Mutations in a nanobody designed against a cellobiose-specific PTS IIA component

Target, the PTS system cellobiose-specific IIA component from Anaerolineae: MEKTTHFNMVEIATNVIVFAGNARNLIMKALNAAYDEDFETAREYMDQAENELRAAHRTQTEVIQSEARGEKLEISLLMNHAQDTLMAAMTELNLAKQLVRMIQKFGGKQD

Starting nanobody, numbered sequentially along the chain: EVQLVESGGGLVQAGGSLRLSCVASGITISGDILAWYRQPPGNERDWVATIIGDLKGYADSVKGRFTVSRDNAKNTLYLQMNSLEPEDTATYYCWDSRSNIWGQGTLVTVSS

Predicted complex (target, then binder):
């Protein structure tokens, strides 16, 4: 068994981008459900999106902690793109939560 | 309309080879991050390979046996799979970064 941590940086970056993309799709489904005033379904999609982003964040955090411990890691544009994608998806989640609250407060019955 | 369509799966004996194709329509995939994932029966979807321009990355379990490539003129992503093992049995999916879409998958079964 090797004593050093080995990161497949392409794998990590690809998975982060995928998890963030999954979360963005779920956020859109949640907003669509909220538009139809199905707030139970909207909440379920929003919870699923948050779970996807939590998984992505844990993966990214492991790499950051390895770098902070002084382990040699190559910084790449792919990893930068993965982090940017994750941050965008987290921002979308936070904004979407506020949009759902606004729909609940000001929305009306739709026929 | 944006679609990814995988093809080329099938039944093959251990040691054999298959070439998977993923044809994109409704979007031009040149410049995108493209990937292959696989979902073995009863398991979660796992990363296989990524291609970005000329950069290629592979899961340790397939390195040296699988090759990812693309033909931008045909708007197609490929996965050449050699020296197949029963553990490679899975549904294979392609993924495109810009559209965040998956294909429907193509089943690869490797018999011992």
């Amino acid at each position: 068994m090797e004593k050093t941590t080995h990161f497949n940086m392409v794998e990590i970056a690809t998975n982060v981008i995928v998890f963030a993309g999954n979360a963005r799709n779920l956020i859109m489904k949640a907003l669509n459900a909220a538009y139809d005033e199905d707030f139970e379904t909207a909440r379920e999609y929003m919870d699923q999106a948050e779970n996807e982003l939590r998984a992505a964040h844990r993966t990214q955090t492991e790499v950051i902690q390895s770098e902070a411990r002084g382990e040699k890691l190559e910084i790449s544009l792919l990893m930068n793109h993965a982090q940017d994608t994750l941050m965008a998806a987290m921002t979308e989640l936070n904004l979407a939560k506020q949009l759902v609250r606004m729909i609940q407060k000001f929305g009306g019955k739709q026929d | 309309e944006v679609q990814l369509v995988e093809s080329g799966g099938g039944l093959v004996q251990a040691g054999g080879s298959l070439r998977l194709s993923c044809v994109a329509s409704g979007i031009t995939i040149s410049g995108d991050i493209l990937a292959w994932y696989r979902q073995p029966p009863g398991n979660e979807r796992d990363w296989v390979a990524t291609i970005i321009g000329d950069l290629k990355g592979y899961a340790d379990s397939v390195k040296g046996r699988f090759t990812v490539s693309r033909d931008n003129a045909k708007n197609t992503l490929y996965l050449q799979m050699n020296s197949l093992e029963p553990e490679d049995t899975a549904t294979y999916y392609c993924w495109d970064s810009r559209s965040n879409i998956w294909g429907q998958g193509t089943l690869v079964t490797v018999s011992s």

All structures and effects on binding described here were computed from models of the complex, not measured.

The first variant combined Thr50Asp and Tyr58His in the nanobody's CDR2. Thr50 had packed against target Val10 and hydrogen-bonded to target Thr14, while the backbone of Tyr58 had bonded to target Asn8. Predicted affinity decreased sharply, and the starting sequence remained the working design. No reliable binding mode emerged, possibly because a carboxylate is costly to bury beside valine.

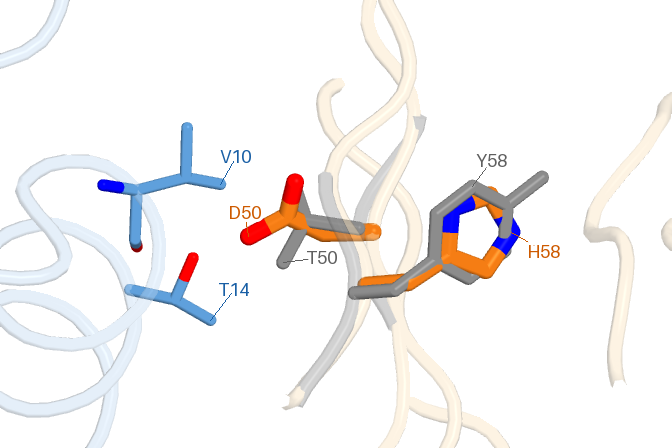
Thr50Asp and Tyr58His laid onto the earlier pose near target Val10 and Thr14, with old side chains gray, new ones orange and target residues blue. In every panel, a dashed line is a polar contact in that particular model; only those that persist from model to model count as bonds in the text.

The next variant carried Ile52Asp, Gly57Tyr and Tyr58Ser in CDR2 and Asn100Leu in CDR3. The original residues had, respectively, packed on target Leu78, grazed Val10, bonded to Asn8 and rested on Gly21. The calculation disfavored the set. Tyr57 packed on target Val10, and Leu100 contacted Gly21 and Arg24 while its backbone bonded to Asn25. However, Asp52 and Ser58 kept only faint contact with target Leu78 and Asn8, losses that may have outweighed the gains.

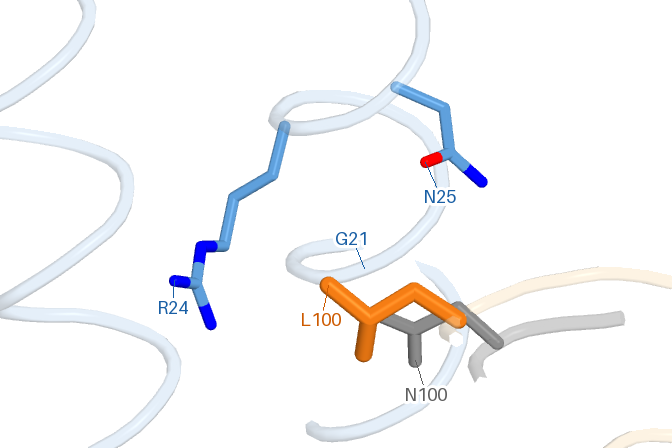
Asn100Leu with target Gly21, Arg24 and Asn25.

Ile52Thr and Gly57Phe again altered the CDR2 residues that lay against target Leu78 and just within reach of Val10. The pair was computed to be unfavorable. The complex was too uncertain to assign contacts, although an aromatic ring could have restricted a loop that relied on glycine's flexibility.

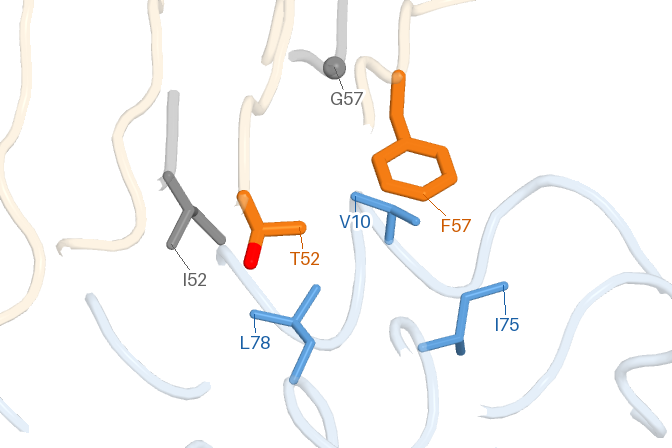
Gly57Phe and Ile52Thr with target Val10, Ile75 and Leu78.

Ala35Thr in CDR1 was paired with Gly57Ala. The original residues had only brushed target Thr14 and Val10, respectively. The modelled interface deteriorated severely, leaving no dependable pose. Such slight contacts did not explain the size of the effect, and a change in the nanobody's own conformation was one possibility.

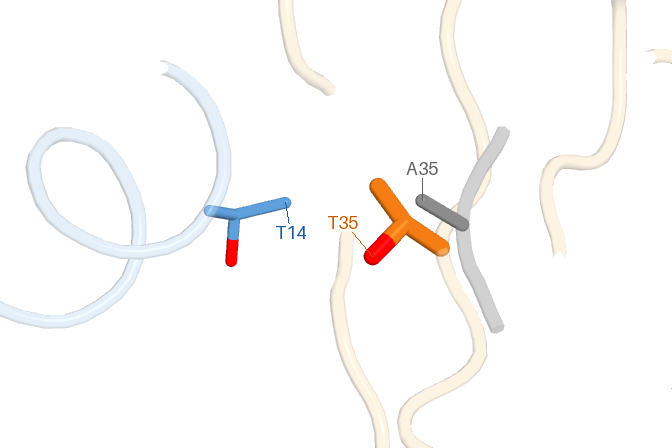
Ala35Thr beside target Thr14.

Ile33Val and Ala35Gly shortened CDR1 residues that had packed on target Leu78 and skimmed Thr14. They came with Thr50Leu and Tyr58Asn, at the positions bonded to target Thr14 and Asn8. This variant was strongly disfavored by the calculation and could not be placed reliably. Leucine lacks the hydroxyl of Thr50, a plausible liability that could not be separated from the other mutations.

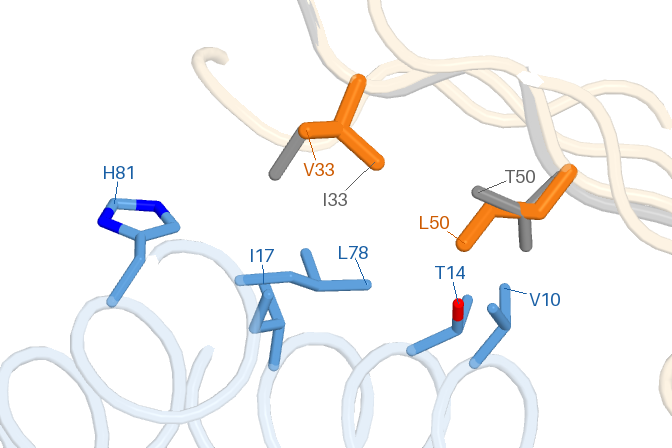
Thr50Leu and Ile33Val laid onto the earlier pose near target Val10, Thr14, Ile17, Leu78 and His81.

Ala35Thr and Thr50Ser, both facing target Thr14, were combined with Trp95Ile and Asn100Ser in CDR3. Trp95 had covered target Ile17 and Val18, and Asn100 had met Gly21. Predicted affinity decreased, and the binding mode was uncertain. Serine retained a hydroxyl at position 50 but lacked threonine's methyl group, and isoleucine offered less surface than tryptophan, so poorer nonpolar packing may have contributed.

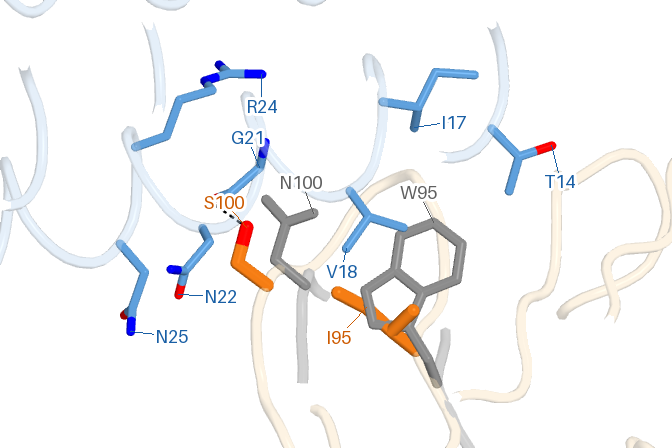
Asn100Ser and Trp95Ile with target Thr14, Ile17, Val18, Gly21, Asn22, Arg24 and Asn25.

Another variant joined Thr50Ser, Gly57Pro, Tyr58His and Asn100Leu. The CDR2 residues had lain along target Asn8, Val10 and Thr14, and Asn100 against Gly21. The combination was computed to be highly unfavorable, with no credible complex. Proline restricts the backbone far more than glycine does and might have displaced neighboring residue 58 from its bond to target Asn8.

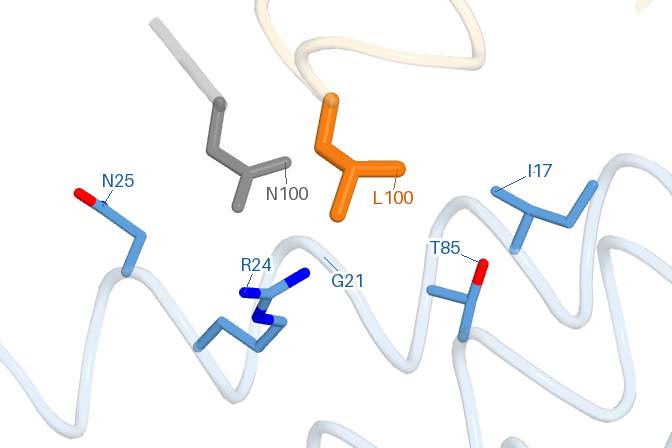
Asn100Leu with target Ile17, Gly21, Arg24, Asn25 and Thr85.

Thr50Gln, Gly57Leu, Ala59His and Trp95Phe were introduced together. Thr50 had engaged target Val10 and Thr14, Gly57 and Ala59 had lightly touched Val10 and Asn8, and Trp95 had packed on Ile17 and Val18. A large drop in predicted affinity followed. The pose was unresolved, but enlarging these small CDR2 residues may have crowded the approach to the target.

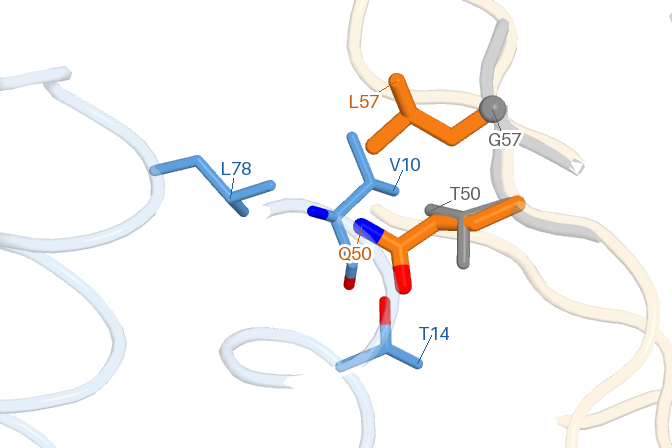
Thr50Gln and Gly57Leu laid onto the earlier pose near target Val10, Thr14 and Leu78.

Thr50Ile and Gly57Ser changed residues near target Val10, of which Thr50 had also bonded to Thr14. The modelled interface deteriorated markedly, and no trustworthy pose was found. Isoleucine preserved threonine's branching without its hydroxyl. Together with the serine variants, this suggested a need for both shape and hydrogen bonding at position 50, though accompanying mutations clouded each comparison.

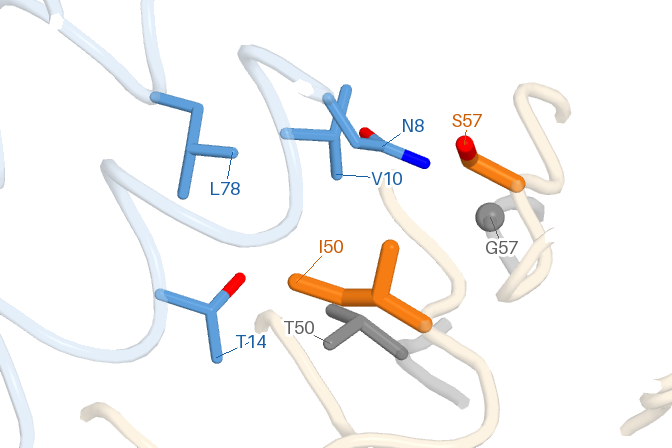
Thr50Ile and Gly57Ser with target Asn8, Val10, Thr14 and Leu78.

Ile33Arg and Ile52Tyr replaced the isoleucines packed on target Leu78, alongside Tyr58Gln and Asn100Asp at the contacts with Asn8 and Gly21. The calculation strongly disfavored this variant and gave no settled binding mode. A long charged side chain and a bulky ring may have fitted poorly around the target leucine.

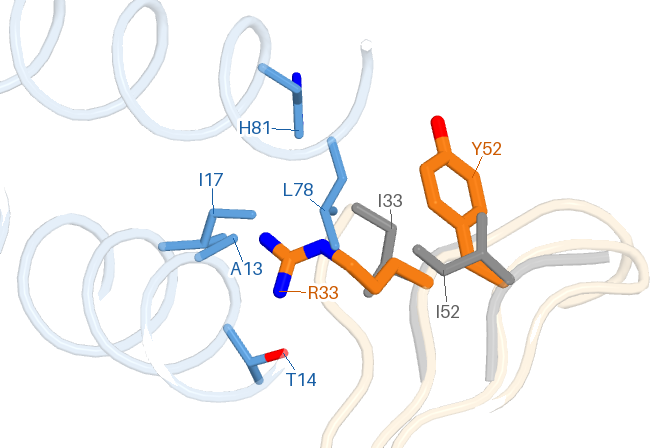
Ile33Arg and Ile52Tyr laid onto the earlier pose near target Ala13, Thr14, Ile17, Leu78 and His81.

Gly57Arg and Tyr58Phe altered the adjacent residues that had grazed target Val10 and bonded to Asn8. Predicted affinity decreased, and the new contacts could not be determined. Phenylalanine kept both the ring and the backbone groups of tyrosine, which made the loss of glycine a reasonable, unproven suspect.

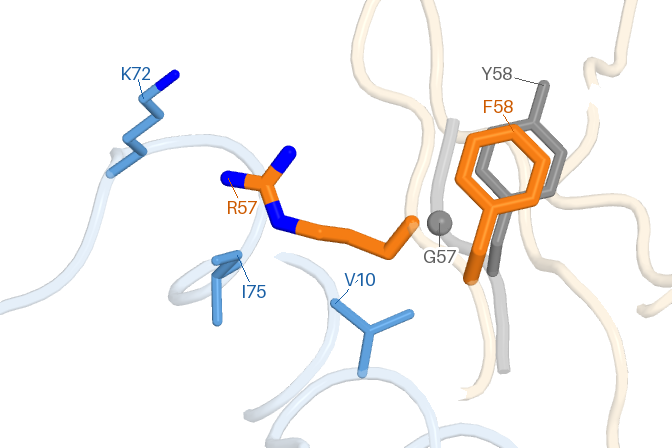
Gly57Arg and Tyr58Phe with target Val10, Lys72 and Ile75.

Leu55Glu in CDR2 and Ser97Asp in CDR3 placed acidic side chains where neither original residue had consistently touched the target. The modelled interface improved, and this variant became the working design. Glu55 formed a salt bridge with target Lys72, although it also lay against the like-charged Glu74. Asp97 packed on target His81 and hydrogen-bonded to it. Elsewhere, nanobody Ile52 reached target Glu74, and Asn100 bonded to the backbone of Gly21. The gain probably came from adding polar partners while leaving the established contacts in place.

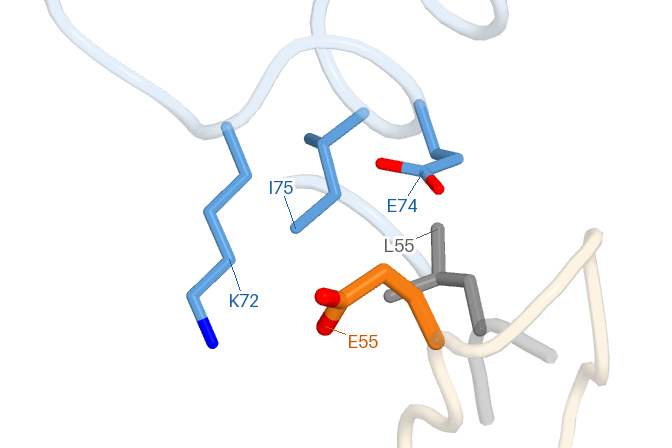
Leu55Glu with target Lys72, Glu74 and Ile75.

Ile33Ser, Ala35Pro, Ile52Thr and Asn100His were made on that background. Both isoleucines had packed on target Leu78, with Ile52 also meeting Glu74. Ala35 had brushed target Thr14, and Asn100 had packed on and bonded to Gly21. The set was computed to be favorable and was carried forward. Ser33 only skimmed target Ile17 and Leu78, but Pro35 packed on Thr14, Thr52 retained Leu78, and His100 spanned Gly21 and Arg24. Nanobody Trp95 gained contact with target Gly21, and both it and framework Trp102 bonded to Asn22. Closer seating along this target helix may have explained the gain. Ile52Thr had earlier appeared in a disfavored pair, so its own contribution remained unclear.

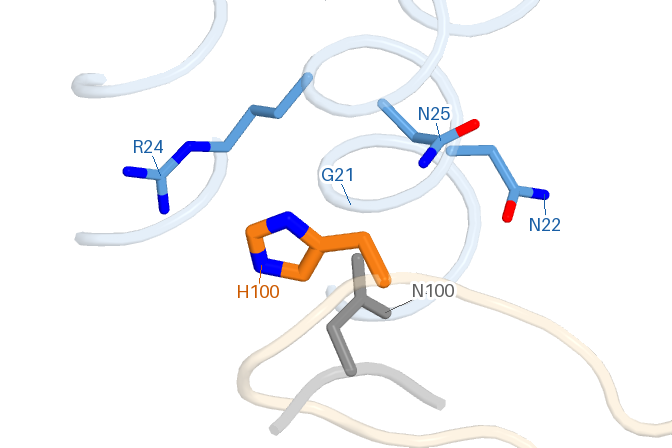
Asn100His with target Gly21, Asn22, Arg24 and Asn25.

Leu34Ala in CDR1 and Gly53Arg in CDR2 changed residues with no persistent target contact. Predicted affinity increased, and both mutations entered the working design. Neither new side chain engaged the target consistently, but nanobody Asp32 now packed on target His81. An indirect adjustment of the loops was plausible, since the mutated residues' own contacts offered no explanation.

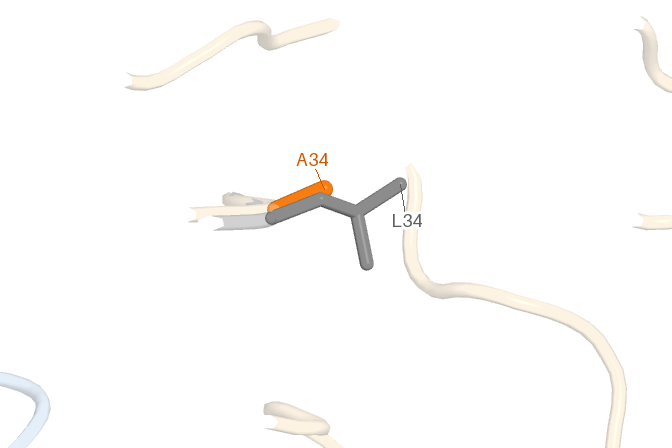
Leu34Ala, with no target residue close enough to be drawn.

Ser33Ala was combined with the reversion Asp97Ser. Ser33 had lightly touched target Ile17, Leu78 and His81, whereas Asp97 had packed on and bonded to His81. The variant was disfavored by the calculation and was not retained. Ala33 still brushed target Ile17 and Leu78, while Ser97 only grazed Ile17. Losing the aspartate's interaction with the histidine was the likeliest cause, although it was not tested alone.

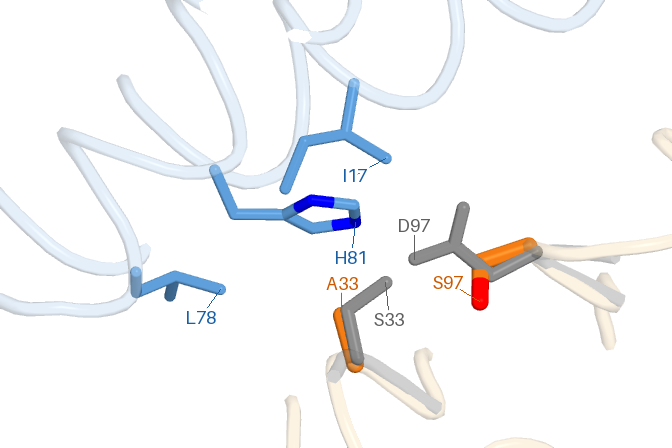
Ser33Ala and Asp97Ser with target Ile17, Leu78 and His81.

Glu55Tyr and Asp97His replaced the acidic residues introduced earlier. By this stage Glu55 had lost its salt bridge and only skimmed target Val10, Ser76 and Leu78, while Asp97 still bonded to His81. Predicted affinity fell steeply, and no reliable pose remained. Like the serine result, this was consistent with target His81 preferring a carboxylate partner, though the bulk of Tyr55 could also have mattered.

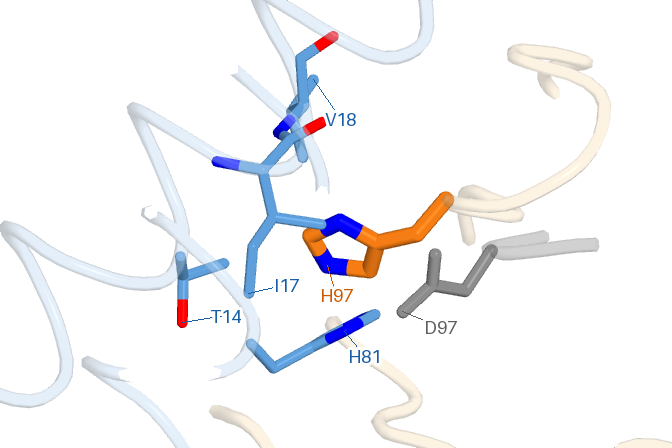
Asp97His laid onto the earlier pose near target Thr14, Ile17, Val18 and His81.

Asp32Ser, Ser33Asp and Pro35Leu in CDR1 were combined with Asp54Glu in CDR2. Asp32 had packed on target His81 and Pro35 on Thr14. Ser33 had brushed target Ile17, Leu78 and His81, and Asp54 had grazed Leu77. The modelled interface deteriorated greatly. Ser32 lost the histidine contact, while the other new residues kept their predecessors' partners. Nanobody Thr50 and Thr52 also ceased to pack on target Val10 and Leu78. The larger Leu35 may have pushed CDR2 away, and Asp33 brought a charge close to nonpolar side chains.

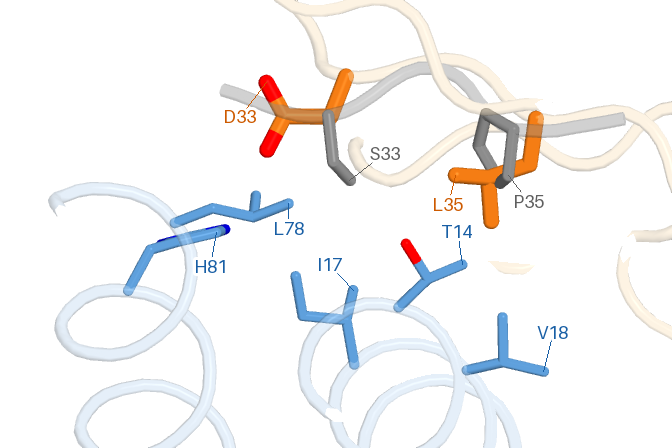
Ser33Asp and Pro35Leu with target Thr14, Ile17, Val18, Leu78 and His81.

The best design overall carried Ile33Ser, Leu34Ala, Ala35Pro, Ile52Thr, Gly53Arg, Leu55Glu, Ser97Asp and Asn100His. Its interface was modelled with confidence and was computed to be far more favorable than that of the starting nanobody.

Final nanobody: EVQLVESGGGLVQAGGSLRLSCVASGITISGDSAPWYRQPPGNERDWVATITRDEKGYADSVKGRFTVSRDNAKNTLYLQMNSLEPEDTATYYCWDDRSHIWGQGTLVTVSS

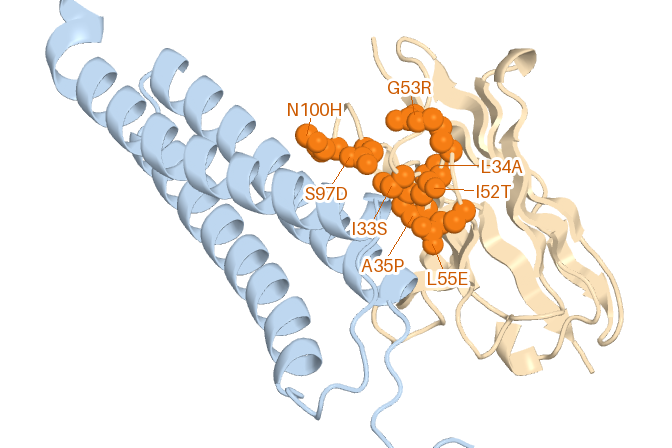
The final complex, with the target pale blue, the nanobody pale orange and side chains that differ from the start shown as orange spheres.

Overall, the predictions favored a binder that covered the target helix from Val10 to Arg24 with aromatic and compact side chains. In the framework, which was never varied, Trp47 packed on target Asn8, Val10, Glu11 and Thr14. Framework Tyr37 covered target Thr14 and Val18 and bonded to Asn15, and Trp102 also met Val18. In CDR3, Trp95 supplied a broad ring against target Ile17, Val18 and Gly21 and a hydrogen bond to Asn22, while His100 extended the contact to Arg24.

Around target Thr14, the calculations favored a small, hydroxyl-bearing Thr50 and accommodated a compact Pro35, with the backbone of nanobody Tyr58 bonded to Asn8 nearby. On the neighboring target helix, a modest side chain such as Thr52 sufficed against Leu78, and His81 was best served by the acidic Asp97 and Asp32. The salt bridge to target Lys72 did not persist and appeared dispensable.

The predictions argued against replacing nanobody Thr50, Gly57, Tyr58 or Trp95, placing charged or bulky side chains at positions 33 and 52, or removing the aspartates beside target His81. Because every variant contained more than one mutation, these preferences were inferred from recurring patterns and contacts, and none was established for a single residue.